Student: The target is antibiotic biosynthesis monooxygenase from the Terrabacteria group.

Target sequence: MIATEKGNMMISPKQPGTVLKMRAKAGKGDALFELTNKLHYNGDPDGPVDWILCQDDKDSDILWAFEFYKDADSFIRHFTNPAIEDGHDQVLELLAEMPMRVEVHAAFSSFQAK

Starting nanobody: QVQLVESGGGLVQAGDSLRVSCAGSGFTSRIIARGWFRQAPGKEREFVASIRKSGRIKYADSVRGRFTISRDNAESMMYLQMNSLKPEDTAVYYCAAGDPANFGYDSPDNYDYWGQGTQVTVSS

Modelled complex:
Amino acid sequence: MIATEKGNMMISPKQPGTVLKMRAKAGKGDALFELTNKLHYNGDPDGPVDWILCQDDKDSDILWAFEFYKDADSFIRHFTNPAIEDGHDQVLELLAEMPMRVEVHAAFSSFQAK
Amino acid sequence: QVQLVESGGGLVQAGDSLRVSCAGSGFTSRIIARGWFRQAPGKEREFVASIRKSGRIKYADSVRGRFTISRDNAESMMYLQMNSLKPEDTAVYYCAAGDPANFGYDSPDNYDYWGQGTQVTVSS
């Protein structure tokens, strides 16, 4: 089941990840969501193995992102990929302020339990 | 062990140029960004410039067009060329190294290693 589990697994314990809070410029929340979603689907093999993009319930210009990577090496390669860095610059142009970013690791995931 | 040592600070007059350098040793593959920060008396340490392993460079708005960051990877050296210096540029300049994501390049908290600093004083 290793190959099948690898193909079906989303988030596993110990995987490195980030939690982001991003505040778009006034009225740019939809543009921020669209761009961020496109960057996640760009197919970087070192990109997040899973992610959740959330719109803040009180402010549609705020996006919360939860992203998890295969391992520490994949995380480093993703954040040094020039195409990803170009996409991040486009994101920064839509933001009212620098994102809040917290590095985390998965301690438990209900996806793995399923 | 990662070590960073700044040099090249000094006293100059407004309008002058000065180059500060940072010698690095003991780098690991986790060092993906290097940067310059500065701290004026009574103020918090502030971002000046960064350069990533990819070669991507960022500047604080206050120095854009006047300061240039560069590196010599063969010798683990990083430089900050400071032109058209102003009294407001007076500060201790620190080099830093770590693995900040592109969204965190300007936060001191995302850099794990720091030099001792070099003083730059710009008189009017």

Tutor: All structures and effects here come from computed predictions, not measurements.

Student: Numbering each chain sequentially, take A to G at binder position 101 in CDR3, where alanine packs against target F79 and R101. Better, worse or a tie?

Tutor: Predicted to be far worse, with no reliable pose. Losing the methyl group and loosening the backbone may unsettle this version of the loop.

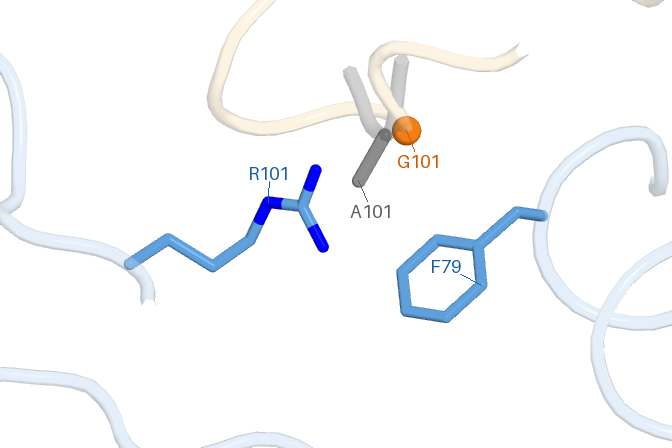
A to G at binder position 101, overlaid on the earlier pose beside target F79 and R101, with the old side chain gray, the new orange and the target blue. In every panel, a dashed line is a polar contact in that particular model; the text counts only contacts that most of the models share.

Student: What is expected from N to D at position 102, which rests on target H88?

Tutor: Likely weaker binding, again without a dependable pose. A negative charge may be unwelcome near this largely hydrophobic patch.

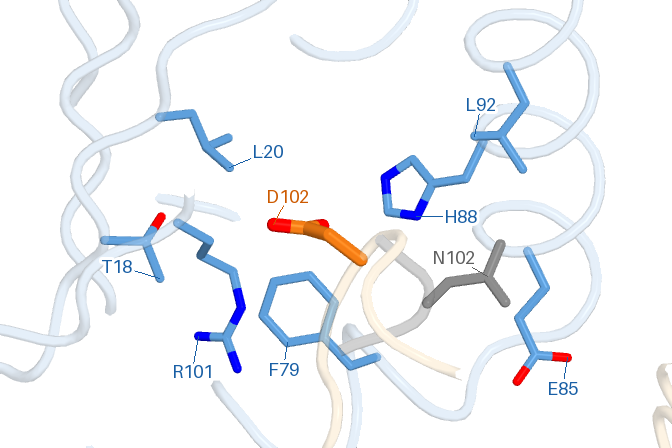
N to D at position 102, with target F79, E85 and H88.

Student: Does A to L at position 101, against target F79 and R101, gain or lose affinity?

Tutor: Neither, as modelled. Leucine also reaches target F75, but binder R56 and K58 each lose a salt bridge, perhaps cancelling the benefit. The starting design stays.

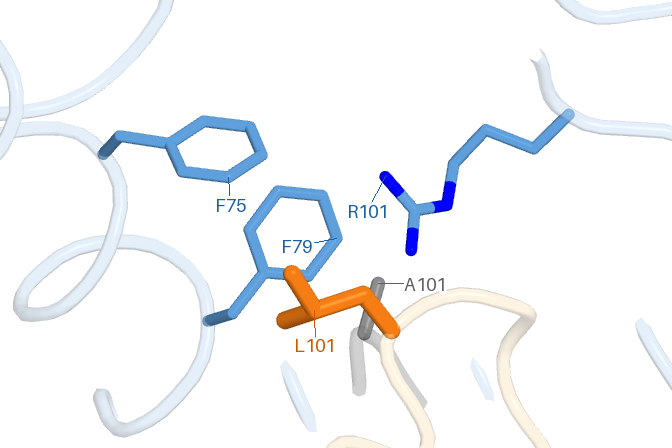
A to L at position 101, with target F75, F79 and R101.

Student: In CDR2, R56 forms salt bridges with target E85, D86 and D89. Gain, loss or no change from R to Y at position 56?

Tutor: A large predicted loss, leaving the pose uncertain. Tyrosine cannot supply the positive charge that presumably suits this acidic stretch of helix.

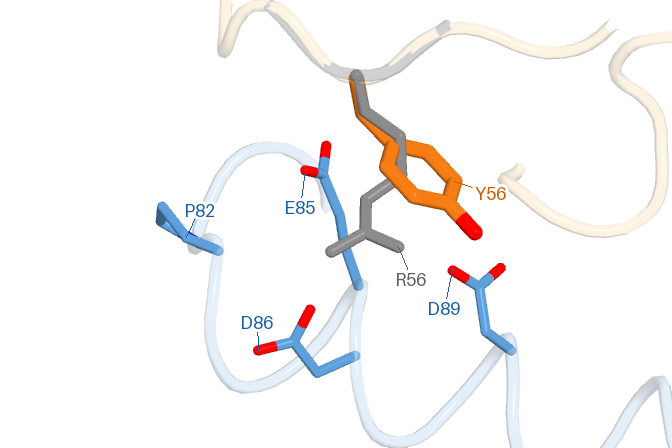
R to Y at position 56, overlaid on the earlier pose near target E85, D86 and D89.

Student: Next come N to H at position 102, on target H88, and F to W at position 103, on target L20, H88, V91, L92 and P99. True or false: binding weakens.

Tutor: False, it is predicted to strengthen, making this the best design so far. Tryptophan contacts target M22, F79, H88, V91 and P99, while histidine has no lasting contact. Binder P100 also settles against target F75 and F79. The larger ring may fill the hydrophobic patch better, though neither substitution is tested alone.

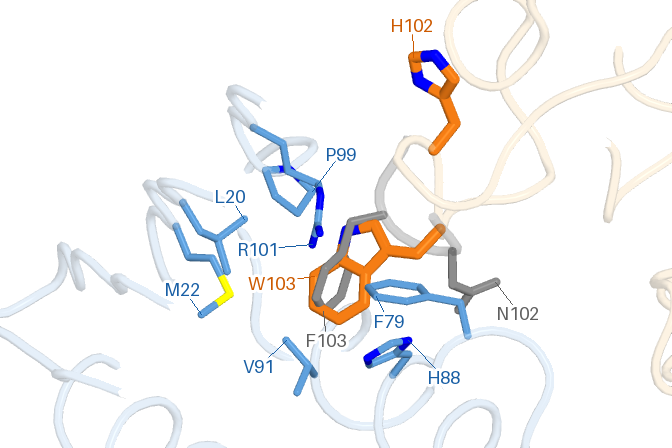
N to H at position 102 and F to W at position 103, with target M22, F79, H88 and V91.

Student: Do R to G at position 56 and N to Y at position 110 strengthen the hold? The arginine pairs with target D86 and D89; the asparagine grazes target M98.

Tutor: No, modelled binding weakens. Tyrosine packs against M98, but glycine only brushes target E85. The lost salt bridges may outweigh the added packing.

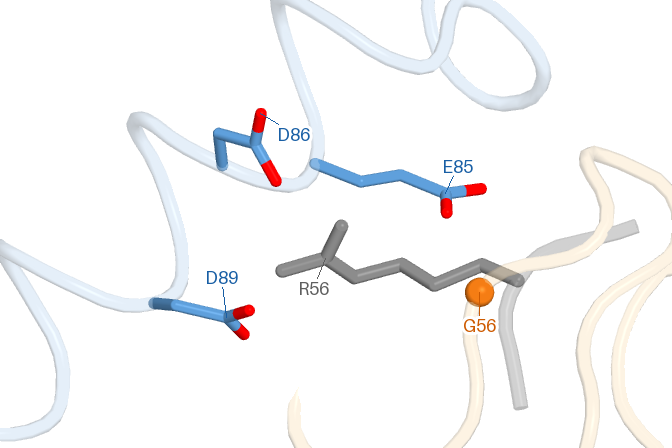
R to G at position 56, with target E85, D86 and D89.

Student: P to V at position 100, where proline lies against target F75, I76 and F79: better, worse or a tie?

Tutor: Better in the prediction, so valine is kept. It packs against both phenylalanines and makes a backbone hydrogen bond to target R101. Unlike proline, it has a backbone NH to donate, which may help, although some contacts elsewhere disappear.

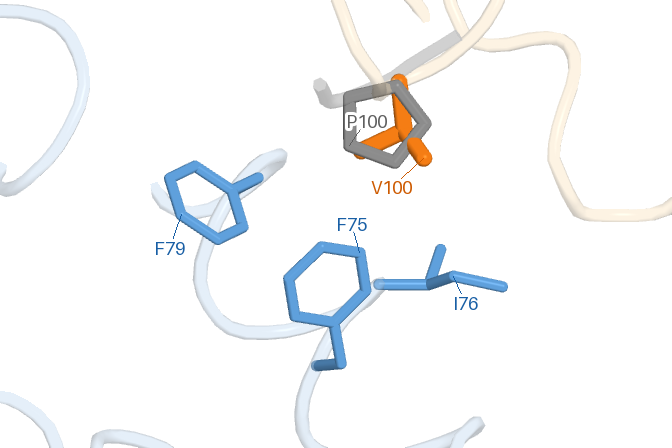
P to V at position 100, with target F75, I76 and F79.

Student: Binder S54 hydrogen-bonds to target E85. What is expected from S to L at position 54?

Tutor: Binding is likely impaired relative to the best design so far. Leucine lies against target T80 and P82, which apparently fails to repay the missing hydrogen bond.

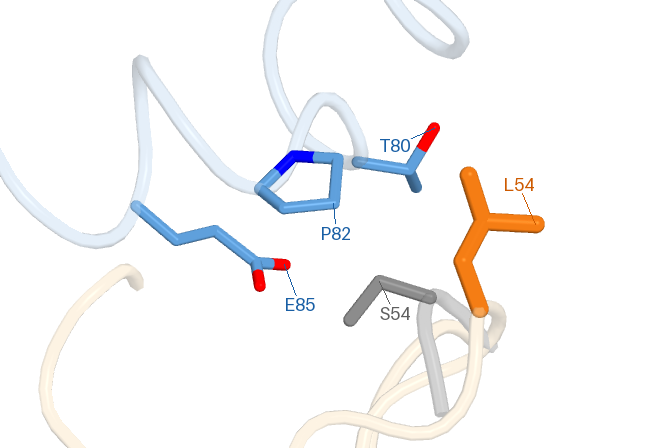
S to L at position 54, with target T80, P82 and E85.

Student: Now S to D at position 54, that same partner of target E85, with A to Q at position 101, whose backbone bonds to target R101. Is affinity gained or lost?

Tutor: The predicted loss is large. Glutamine keeps the backbone bond, but aspartate puts a negative charge beside E85. Repulsion is a plausible cause, though glutamine could contribute.

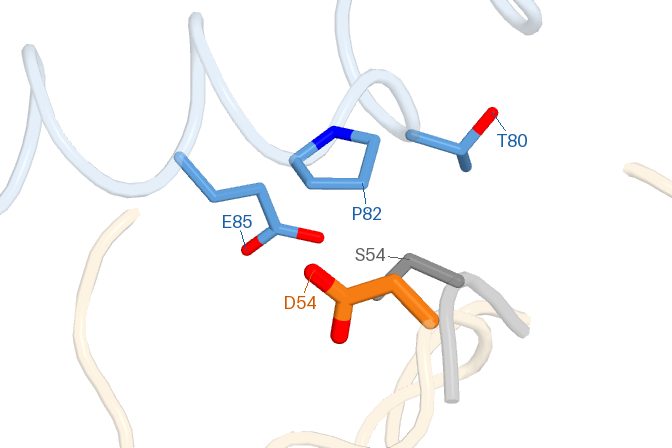
S to D at position 54, with target T80, P82 and E85.

Student: In CDR1, R30 pairs with target E103 and I32 packs against target T80. Gain, loss or no change from R to G at position 30 with I to Y at position 32?

Tutor: A large computed loss, and no trustworthy pose. Glycine removes a salt bridge and tyrosine may crowd the helix; either could be responsible.

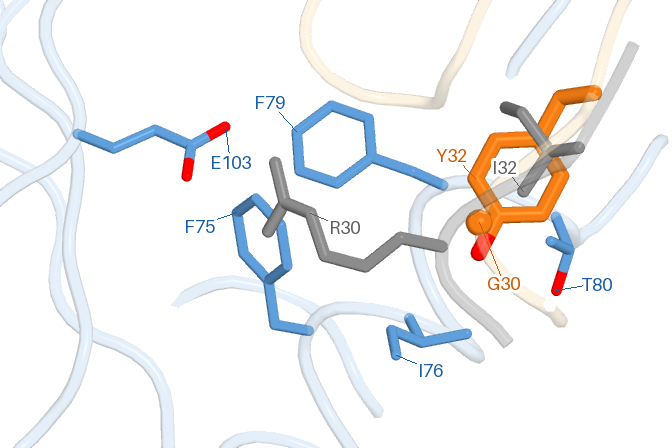
R to G at position 30 and I to Y at position 32, with target I76, T80 and E103.

Student: Binder K58 now only skims target D89. True or false: K to D at position 58 weakens binding.

Tutor: False, predicted binding improves, and this mutant becomes the best design so far. Aspartate makes no persistent target contact, and binder V100 loses its backbone bond, so the contacts don't explain the gain.

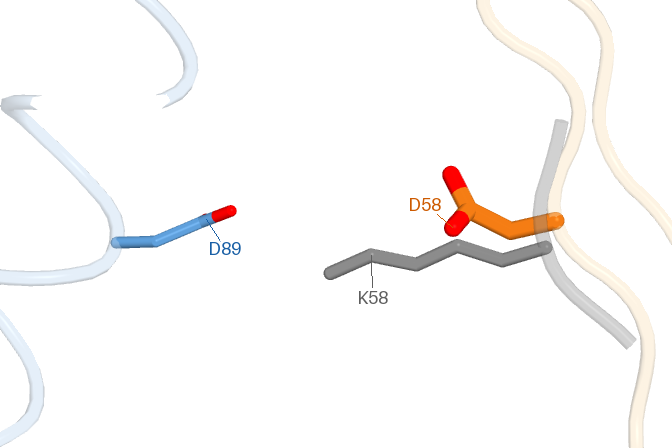
K to D at position 58, with target D89.

Student: Does A to G at position 101, together with G to R at position 104, strengthen the hold? The alanine's backbone bonds to target R101; the glycine has no regular partner.

Tutor: Yes, in the model, and both substitutions carry forward. The backbone bond survives, arginine packs against target L92 and M98, and binder D99 no longer sits close to the like-charged target E103. Glycine at 101 fared badly in the starting design, so its effect probably depends on its neighbours, perhaps including the arginine's added packing.

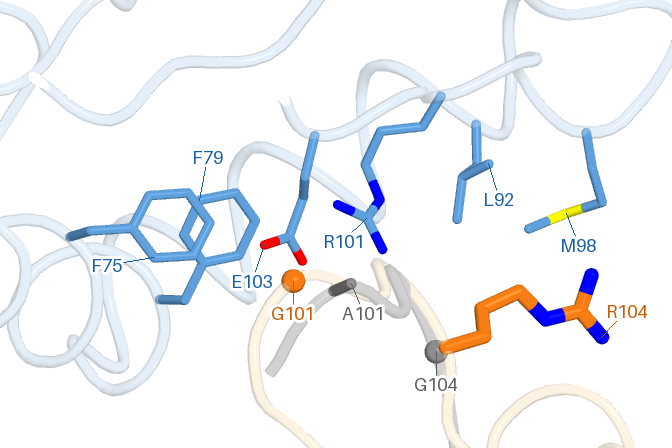
A to G at position 101 and G to R at position 104, with target L92, M98 and R101.

Student: Take R to K at position 30, paired with target E103, and V to K at position 100, on target F75, I76 and F79. Better, worse or a tie?

Tutor: Predicted to be worse. Binder K30 rests on I76 without the salt bridge, while K100 leaves the hydrophobic patch to contact E103. Either lost interaction could account for it.

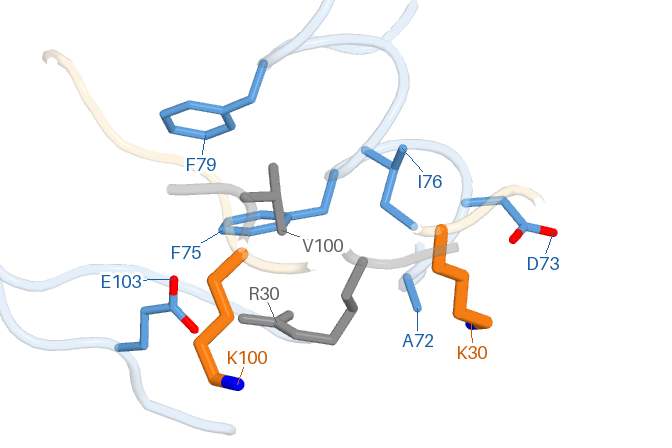
R to K at position 30 and V to K at position 100, with target F75, I76, F79 and E103.

Student: Binder R52 packs against target E85 and forms a salt bridge with it. What is expected from R to F at position 52?

Tutor: Probably weaker binding. Phenylalanine hardly reaches E85, and its ring offers the carboxylate no polar partner.

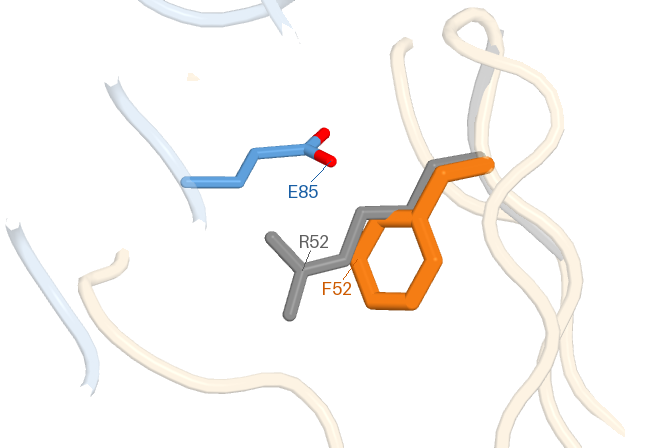
R to F at position 52, with target E85.

Student: Does G to S at position 101, whose backbone bonds to target R101, gain or lose affinity?

Tutor: Neither, by prediction, so glycine stays. Serine keeps that bond, and binder V100 regains its own. A main-chain contact can plausibly be made with either small residue.

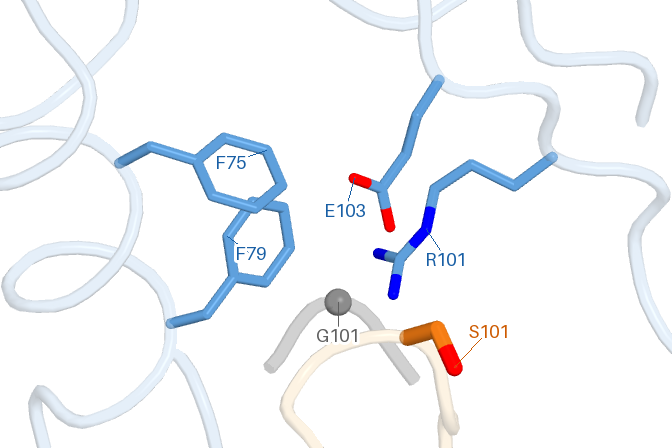
G to S at position 101, with target F79 and R101.

Student: Gain, loss or no change from H to K at position 102, which lightly touches target F79 and R101?

Tutor: No real change is predicted, and histidine stays. Lysine merely grazes R101, suggesting that neither side chain contributes much directly.

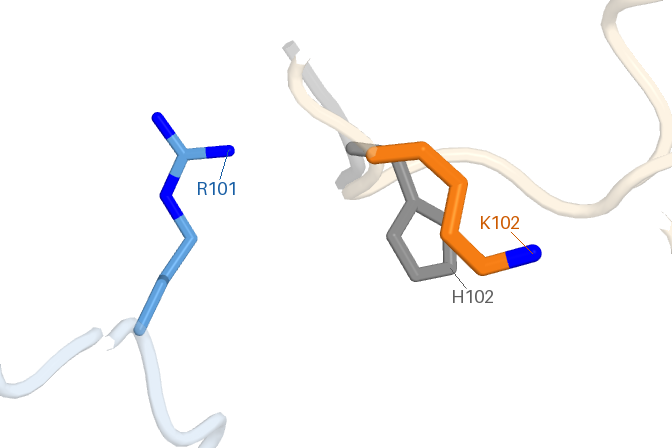
H to K at position 102, with target R101.

Student: True or false: R to Q at position 52, the salt-bridge partner of target E85, weakens binding.

Tutor: False; computed binding barely shifts, and arginine stays. Glutamine hydrogen-bonds to E85. Taken with the phenylalanine mutant, this suggests that a hydrogen-bond donor matters more here than charge.

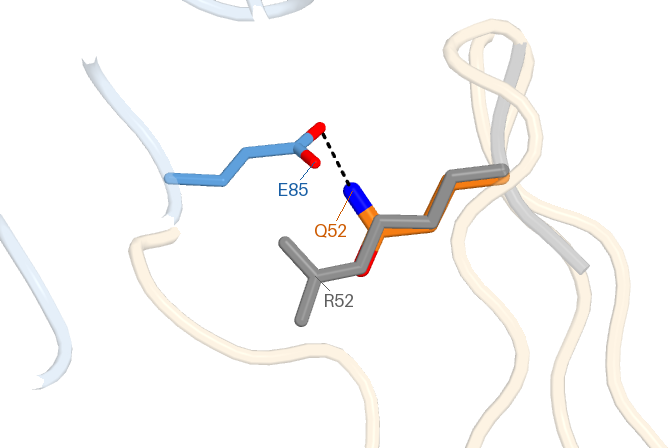
R to Q at position 52, with target E85.

Student: Which design is best overall?

Tutor: The one with binder D58, V100, G101, H102, W103 and R104. It is predicted to bind far better than the start, with a confidently modelled interface.

Final sequence: QVQLVESGGGLVQAGDSLRVSCAGSGFTSRIIARGWFRQAPGKEREFVASIRKSGRIDYADSVRGRFTISRDNAESMMYLQMNSLKPEDTAVYYCAAGDVGHWRYDSPDNYDYWGQGTQVTVSS

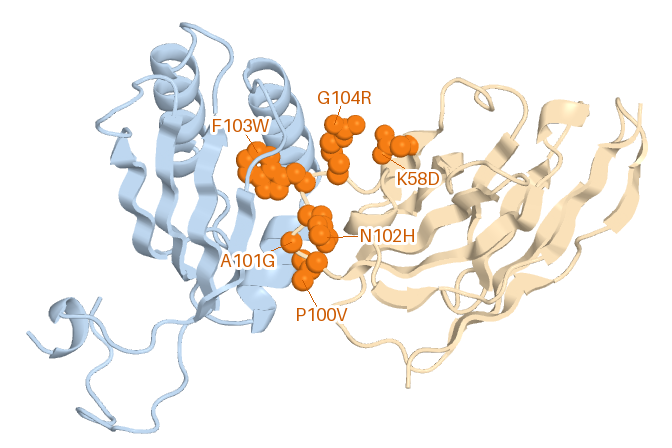
The final complex, with the target pale blue, the binder pale orange and side chains that differ from the start as orange spheres.

Student: What does this target want from a binder?

Tutor: The predictions favor hydrophobic packing from CDR3, flanked by polar contacts. Valine at binder position 100 covers target F75, I76 and F79, and tryptophan at 103 covers target L20, H88, V91, L92 and P99. Arginine at 104 lies along target L92 and M98, while a small residue at 101 bonds through its backbone to target R101. The tryptophan, arginine and glycine each arrived in paired substitutions, so their individual value is uncertain.

In CDR2, the predictions favor hydrogen-bond donors at 52 and 54 for target E85, and arginine at 56 for target D89. In CDR1, they favor keeping R30 for target E103 and I32 for target T80. They argue against bulky hydrophobic replacements at 52, 54 or 56, aspartate at 102 and, on evidence from paired substitutions, aspartate at 54 or lysine at 100.